Designing an antibody against a Bacillota Mut7-C protein

A glycine follows a proline in the main loop of this site, and with no side chain to cover it, its backbone lies open to a partner. The target was a ubiquitin Mut7-C domain-containing protein from Bacillota, and the binder an antibody Fv. All structures and binding effects described here were predicted by computation, and none should be taken as a laboratory result.

Target: MKVEVRVFSGLESYIPGTTFGQIIPVPITEGLTGRELLTKLNIPEDKVHTFLVNGIHKDFAVILNDGDRVSLFPAVAGG

Starting design: VH: EVQLVESGGGLVQPGGSLRLSCAASGYTISTYFMHWVRQAPGKGLEWVGYNMLRLDITNYNEKFKGRFTISSDKSKNTAYLQMNSLRAEDTAVYYCSRQGGSKGFDYWGQGTLVTVSS VL: DIQMTQSPSSLSASVGDRVTITCRASQAIEILLAWYQQKPGKAPKLLIYSASNLETGVPSRFSGSGSGTDFTLTISSLQPEDFATYYCQESFSTEYTFGQGTKVEIK

Predicted starting complex, target first:
């Protein structure tokens, strides 16, 4: 199982070598949550303002499915 | 300074196997994407695949899936390309290349020649 | 699976000429496009990343433009050391694709 992750606007610093908005095919296990995905990516939860799954804003507790497209955007300045 | 050095190329018979190494220095390979790219004599560049060890990601050009295996050894700071069931068409110079931060493939090795000849 | 088509396949130009090389993607790739220079017997060298950003140490006569499907590499005043083959490469999809290359020969 895998999800397609895109990181934006500075979050790519947590995944060195990735390009802004590049699709990263991340392996997952059945039942993995968005929060657990962030832990796997080493992205602090408090750095993520917008968490999109298939274009739709979701809570970090959402269970991810094979082939989901995940987009991560940082907290806005002042955060 | 980042440096990549390929080794392990040589002459091999069709149906044979060969393992290429890409020794990295000046950075830690486990957190970056390491790509393999090949170039047949007189031809263009062909992407083979990559490994990103920290996230356990390995991805291949579908053309090579099943015959080629990409891996890395963090303790040796070295990436590997295992090539099996080699064919004459696999004759090429093989490069390893790092995918840099917000950049493309910013560091390349000098390449190692693989010749598949009966 | 994204196809990258370069044009022209080869060209000859004089020192001082403006040279333009184009690269077209079979689907939109945003700005996730790089350009490489390769001289005979050498590894490729990164020139441009993210469509338009000049890599450190690359002469300012090189520039890149475009987004979506159509991209251009321009050499504003061709120099003798610019004799090489040029490749575009997309990093948008999970499988990466190089263009077939453009060989630039100096007259």
């Amino acid at each position: 199982m895998k999800v397609e992750v895109r990181v934006f606007s500075g979050l790519e610093s947590y995944i060195p070598g990735t390009t802004f908005g590049q699709i990263i095919p991340v392996p997952i296990t059945e039942g993995l949550t968005g929060r657990e995905l962030l832990t796997k990516l080493n992205i602090p939860e408090d750095k993520v303002h917008t968490f999109l799954v298939n274009g739709i804003h979701k809570d970090f507790a959402v269970i991810l499915n094979d082939g989901d497209r995940v987009s991560l955007f940082p907290a806005v300045a002042g955060g | 300074e980042v440096q990549l050095v390929e080794s392990g190329g040589g002459l091999v018979q069709p149906g044979g196997s060969l393992r290429l190494s890409c020794a990295a220095s000046g950075y830690t390979i486990s957190t970056y994407f390491m790509h393999w790219v090949r170039q047949a004599p007189g031809k263009g560049l062909e992407w083979v695949g990559y490994n990103m060890l920290r996230l356990d990601i390995t991805n291949y050009n579908e053309k090579f899936k099943g015959r080629f295996t990409i891996s890395s050894d963090k303790s040796k700071n070295t990436a590997y390309l295992q090539m099996n069931s080699l064919r004459a068409e696999d004759t090429a110079v093989y490069y390893c290349s790092r995918q840099g931060g917000s950049k493309g493939f910013d560091y390349w090795g000098q390449g190692t020649l693989v010749t598949v000849s009966s | 699976d994204i196809q990258m088509t370069q044009s022209p396949s080869s060209l000859s130009a004089s020192v001082g000429d403006r040279v333009t090389i184009t690269c077209r993607a079979s689907q939109a790739i945003e700005i996730l496009l790089a350009w490489y220079q390769q001289k005979p017997g050498k590894a490729p060298k990164l020139l441009i990343y993210s469509a338009s950003n000049l890599e450190t140490g690359v002469p300012s006569r090189f520039s890149g433009s475009g987004s979506g499907t159509d991209f251009t590499l321009t050499i504003s005043s061709l120099q003798p050391e610019d004799f090489a083959t040029y490749y575009c490469q997309e990093s948008f999809s999970t499988e990466y694709t190089f263009g077939q290359g453009t060989k630039v020969e100096i007259k």

Antibody residues and edits are marked HC or LC for the heavy or light chain, numbered sequentially along each; unmarked residues are the target's.

At the start, HC Tyr32 and HC Phe33 of CDR-H1 lay against the Pro16 to Thr18 stretch. In CDR-H2, HC Arg54 hydrogen-bonded to the backbones of Tyr14 and Leu41, while HC Leu55 rested on Leu41 and HC Ile57 on Pro25. HC Gln99 of CDR-H3 bonded to Gln22 and the Gly17 backbone. LC Glu30 formed a salt bridge with Arg6, LC Thr94 covered Ile23 and Pro25, and LC Tyr96 bonded to Gln22.

The first candidate, HC S102N/LC F92L/LC Y96Q, raised predicted affinity. In CDR-H3, HC Asn102 reached further than serine, lying against Thr19 and Phe20 and hydrogen-bonding to the Phe20 backbone. In CDR-L3, LC Leu92 settled on Ile23 and paired with its backbone, where phenylalanine had only grazed it. These gains presumably outweighed the bond to Gln22 lost with LC Tyr96. This became the best design so far.

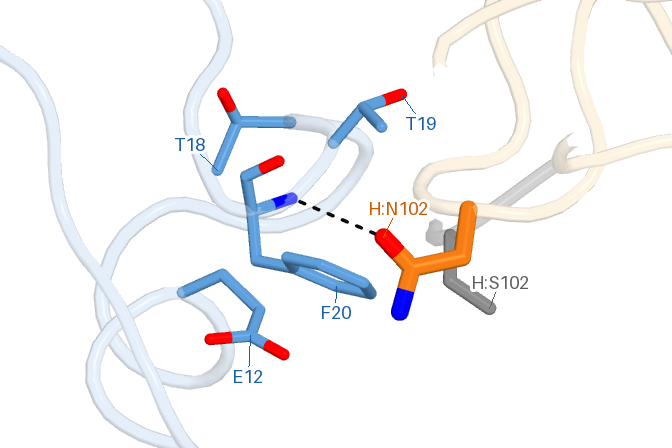
HC S102N near Thr19 and Phe20, with the old side chain gray, the new one orange and target residues blue. These views use one predicted model apiece and draw its polar contacts as dashes; the text counts only contacts that most of the models share.

With HC Y32A/HC R54Y/LC S91L, predicted affinity rose again. HC Tyr54 traded arginine's bond to the Tyr14 backbone for packing on Pro16, a natural partner for an aromatic ring. HC Ala32 withdrew from Pro16 and Gly17, while HC Phe33 and HC Met52 gained contact with Ile15, perhaps using the freed space. HC Gly101 lost its backbone bonds to the loop, and LC Leu91 stayed as peripheral as serine. All three edits were carried forward.

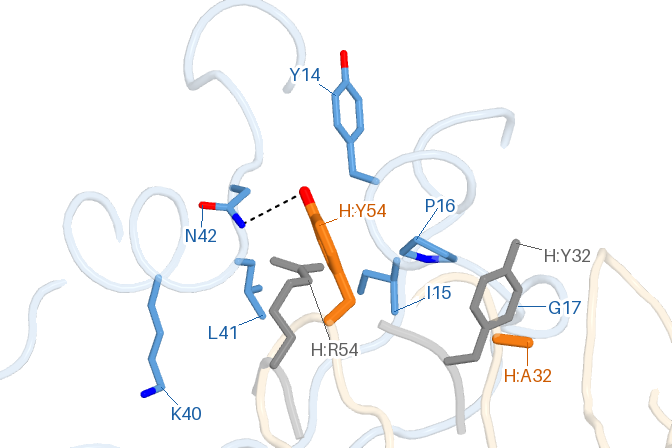
HC R54Y and HC Y32A beside Tyr14, Pro16 and Gly17.

HC Q99N/HC N102K/LC L92G sent predicted affinity down sharply. The complex could not be modelled reliably, so only the former contacts offer clues. HC Gln99 had bonded to Gly17, Thr19 and Gln22, which a shorter asparagine might not span, and glycine left no side chain to cover Ile23. The candidate was dropped.

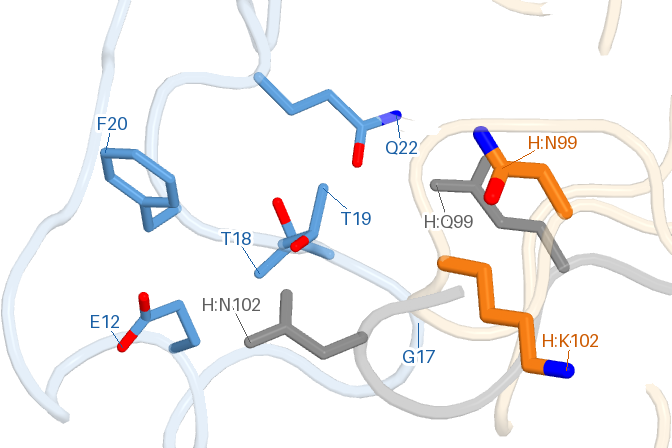
HC Q99N and HC N102K with Gly17, Thr19, Phe20 and Gln22.

Predicted affinity fell steeply for HC L55I/HC Q99L/LC L92D, and no dependable arrangement emerged. Leucine could not supply the side-chain hydrogen bonds of HC Gln99, aspartate put a charge where LC Leu92 had met the nonpolar Ile23, and isoleucine reshaped the side chain lying on Ile15 and Leu41. Any of these could have contributed.

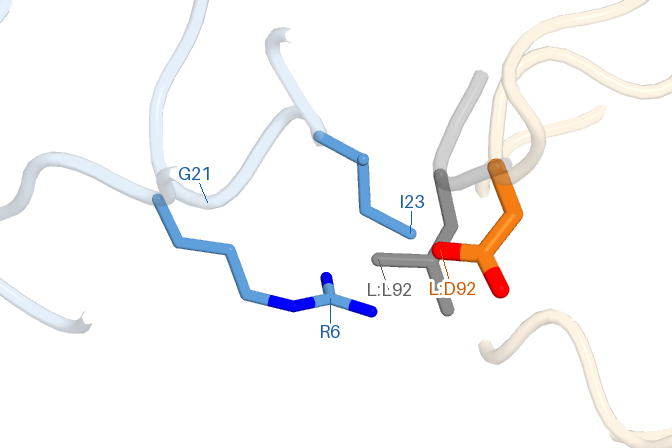
LC L92D near Arg6, Gly21 and Ile23.

The candidate HC L55F/HC G101R/LC L32G brought a large fall in predicted affinity, leaving the binding geometry uncertain. Phenylalanine may have been too bulky against Ile15 and Leu41, or arginine too large beside Gly17 to Thr19. The leucine removed from CDR-L1 had only skimmed the loop.

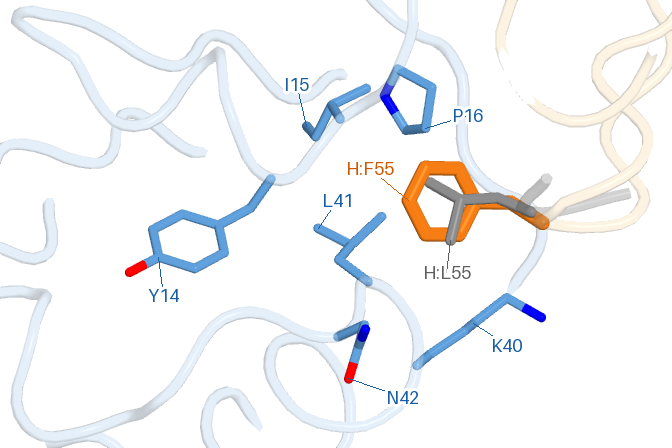
HC L55F among Ile15, Pro16 and Leu41.

For HC T31K/HC M52Q/HC G104S, predicted affinity rose. HC Met52 had rested on Ile15 and Pro16; glutamine, similar in length but polar, hydrogen-bonded to the Pro16 backbone instead. HC Gly101 also recovered its backbone pairing with Gly17. HC Lys31 remained marginal and HC Ser104 made no lasting contact, so glutamine was the likeliest contributor, though it was never tested alone. This became the best design so far, and the basis for the next candidates.

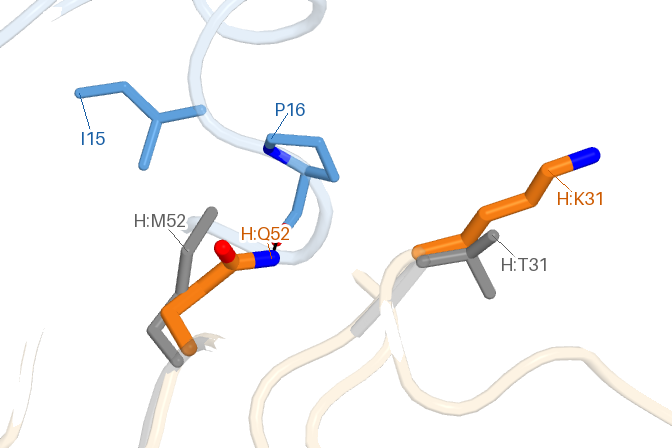
HC M52Q and HC T31K next to Ile15 and Pro16.

HC Y50W/HC Y54I/HC G101Y lowered predicted affinity greatly and gave no trustworthy complex. Isoleucine lacked the ring and hydroxyl of HC Tyr54, which had lain on Pro16 and bonded to Asn42. The other edits added bulk, near Ile24 and Pro25 and where HC Gly101 had bonded to Gly17 and Thr19.

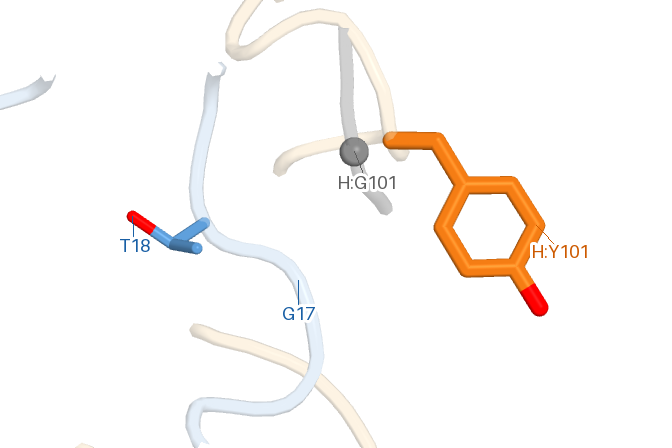
HC G101Y, overlaid on the earlier design's pose, beside Gly17 and Thr18.

A large drop in predicted affinity followed HC F33V/HC Y50F/HC G100S. HC Phe33 had spanned Ile15 through Thr18 and reached Ile24, whereas valine held only Gly17. HC Phe50 gained contact with Pro25 and HC Ser100 stayed marginal, but HC Gln99 and HC Asn59 lost their bonds to the Gly17 and Pro25 backbones. Removing the broad ring may have unsettled its neighbours.

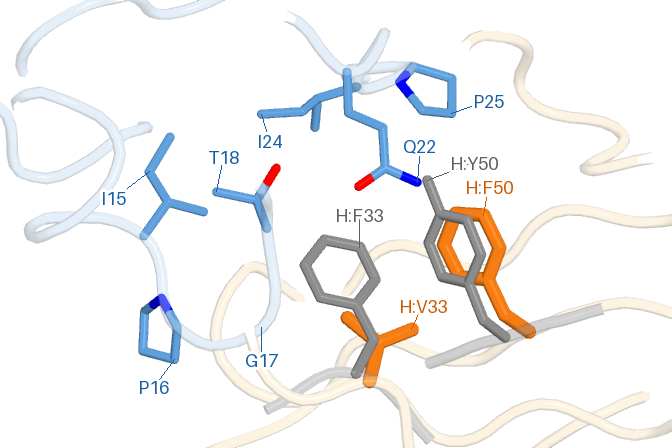
HC F33V and HC Y50F with Ile15 to Thr18, Ile24 and Pro25.

With HC F33S/HC Q52V/HC N59R, predicted affinity fell a long way, and the antibody could not be placed with confidence. Serine offered little of phenylalanine's surface, and valine could not bond to Pro16. Arginine replaced an asparagine that had bonded to Lys2 and the Pro25 backbone, possibly setting like charges together.

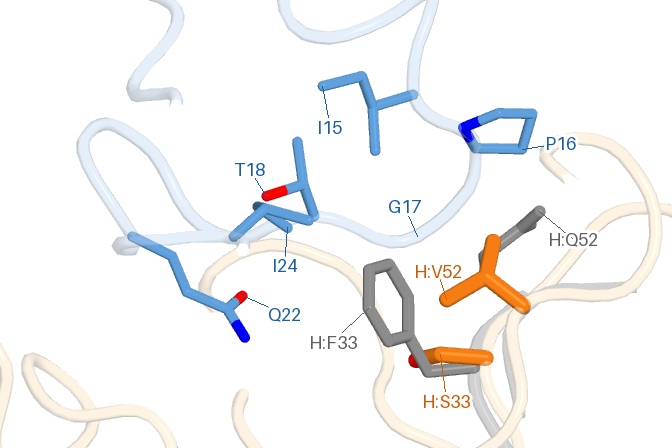
HC F33S and HC Q52V, overlaid on the earlier design's pose, near Ile15, Pro16 and Ile24.

Predicted affinity fell with HC G100S/HC G101Y/HC N102G, all in CDR-H3. HC Tyr101 lay against Glu12 and lost glycine's backbone bonds to Gly17 and Thr19, while HC Gly102 gave up asparagine's hold on Phe20. HC Ser100 hardly met the target. The new packing apparently did not repay the lost bonds.

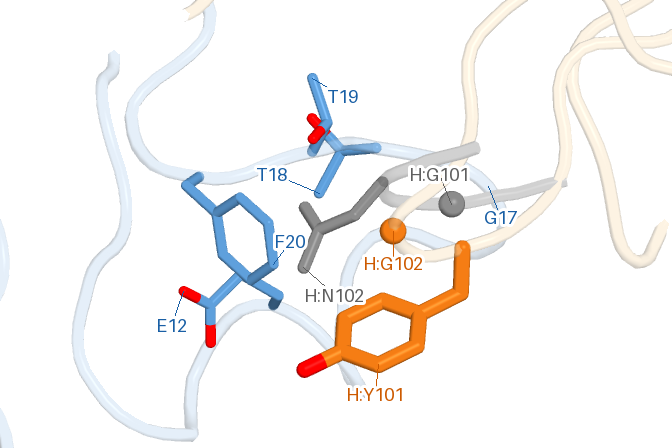
HC G101Y and HC N102G with Glu12 and Gly17 to Phe20.

HC F33G/HC Q99D/HC G101I cut predicted affinity heavily, with no reliable model of the complex. All three replaced residues had met Gly17. Glycine removed the ring, aspartate could not donate hydrogen bonds as glutamine had, and isoleucine may have crowded the close backbone approach.

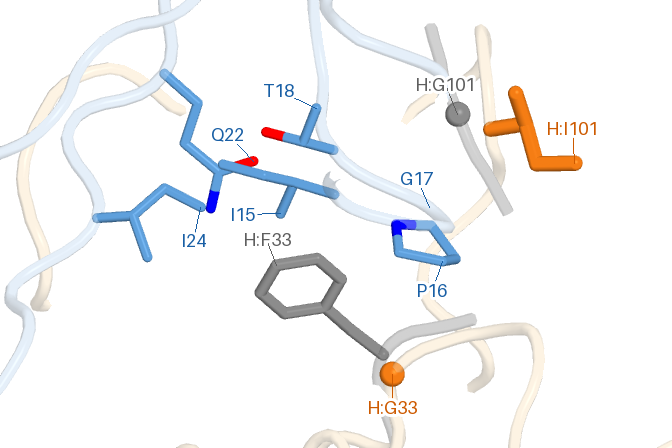
HC F33G and HC G101I, overlaid on the earlier design's pose, around Gly17 and Thr18.

The combination HC F33A/HC Q52L/LC L32M produced a steep fall in predicted affinity. HC Ala33 only brushed Pro16 and Gly17, and HC Leu52 lost the Pro16 bond. As with valine at HC position 33, the bonds from HC Gln99 to Gly17 and HC Asn59 to Pro25 disappeared. New contacts, LC Met32 with Gly21 and HC Asn102 with Thr19, evidently could not compensate.

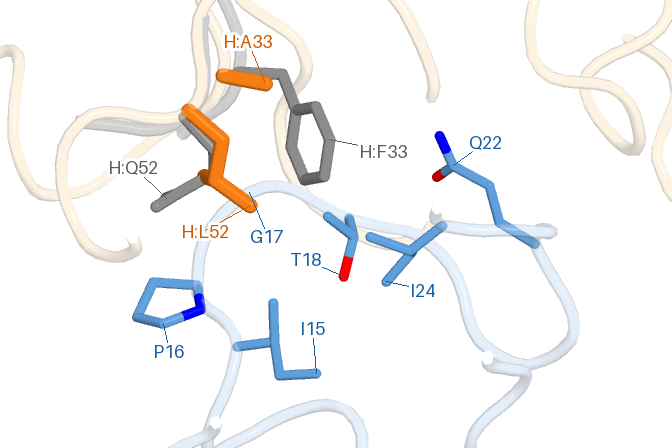
HC F33A and HC Q52L facing Ile15 to Thr18 and Ile24.

For HC I57V/HC T58D/HC N102K, predicted affinity declined. Valine, a carbon shorter, lost isoleucine's packing on Ile24, and nearby HC Asn59 released the Pro25 backbone. HC Lys102 did not retain the hold on Phe20. HC Asp58 barely reached Lys2, so its opposite charge probably offered little.

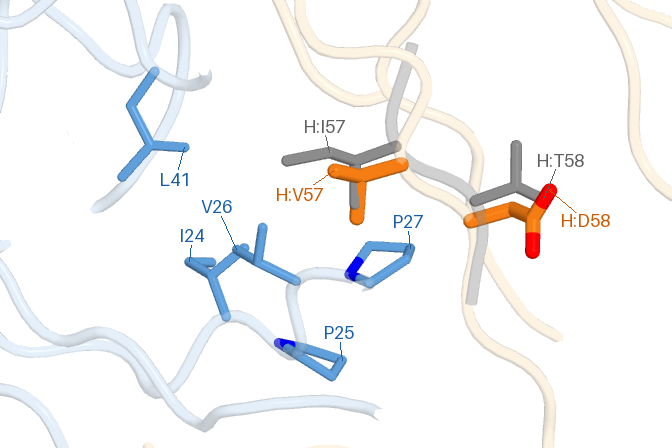
HC I57V and HC T58D near Ile24, Pro25 and Val26.

Predicted affinity dropped sharply with HC Y54W/HC G101L/LC L92I. HC Trp54 stayed on Pro16 but lost the Asn42 bond, and HC Leu101, like tyrosine before it, exchanged the Gly17 and Thr19 bonds for contact with Glu12. LC Ile92 preserved the Ile23 contacts, and HC Asn102 gained bonds to Glu12 and Thr18. The contacts did not fully explain so large a fall.

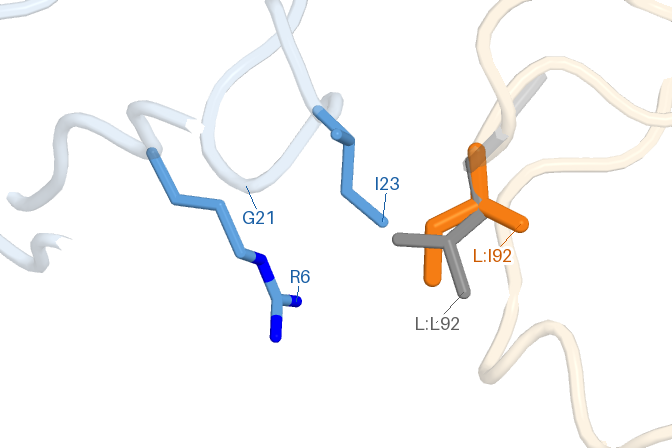
LC L92I beside Arg6, Gly21 and Ile23.

HC F33L/HC Q52R/HC Y54D led to a large fall in predicted affinity and no credible placement. All three original residues had met Pro16. Exchanging both rings for smaller groups and introducing charges probably suited this uncharged stretch poorly.

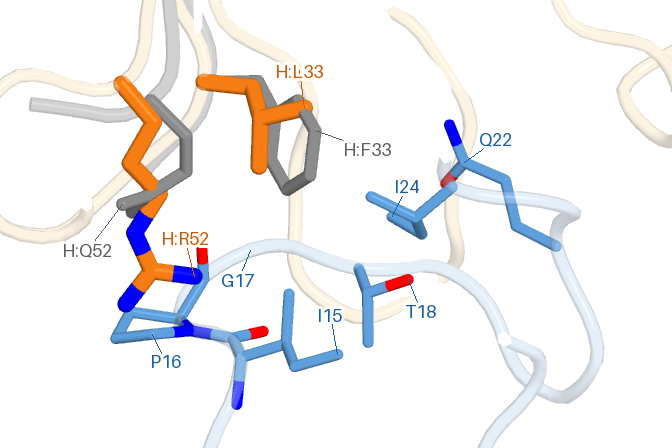
HC F33L and HC Q52R, overlaid on the earlier design's pose, near Ile15, Pro16 and Gly17.

The best design overall was the sixth candidate, carrying HC T31K/Y32A/M52Q/R54Y/S102N/G104S and LC S91L/F92L/Y96Q. Its predicted affinity was far above the starting design's, and its interface was modelled with confidence.

Final design: VH: EVQLVESGGGLVQPGGSLRLSCAASGYTISKAFMHWVRQAPGKGLEWVGYNQLYLDITNYNEKFKGRFTISSDKSKNTAYLQMNSLRAEDTAVYYCSRQGGNKSFDYWGQGTLVTVSS VL: DIQMTQSPSSLSASVGDRVTITCRASQAIEILLAWYQQKPGKAPKLLIYSASNLETGVPSRFSGSGSGTDFTLTISSLQPEDFATYYCQELLSTEQTFGQGTKVEIK

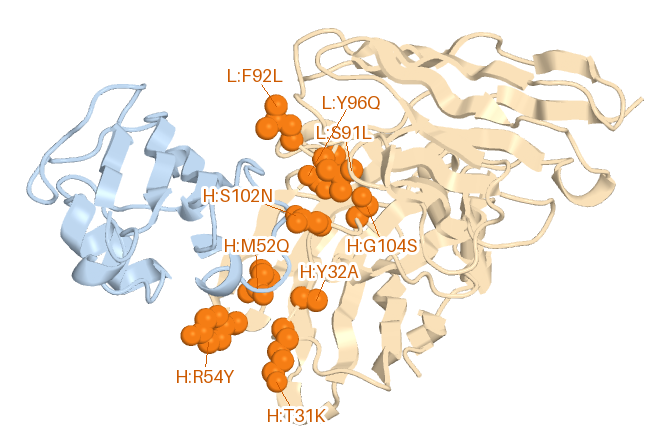
The final complex, with the target pale blue, the binder pale orange and side chains that differ from the start as orange spheres.

Because edits always came in groups, individual preferences remain inferences. The predictions favor a binder that covers the nonpolar parts of the Ile15 to Ile23 loop while hydrogen-bonding to its backbone. That means a broad ring at HC Phe33, a ring with a hydroxyl at HC Tyr54 for Pro16 and Asn42, and neutral amides of suitable length: HC Gln52 for Pro16, HC Gln99 for Gly17, Thr19 and Gln22, HC Asn102 for Phe20, and HC Asn59 for Lys2 and Pro25. HC Gly101 lets the backbones meet.

Around that centre, the predictions favor aliphatic side chains, with HC Leu55 on Ile15 and Leu41, HC Ile57 on Ile24 and LC Leu92 on Ile23. LC Glu30 at Arg6 and LC Thr94 at Pro25 were never varied. The changes to avoid are shrinking HC Phe33, putting bulk at HC Gly101, and replacing the amides with charged or nonpolar groups.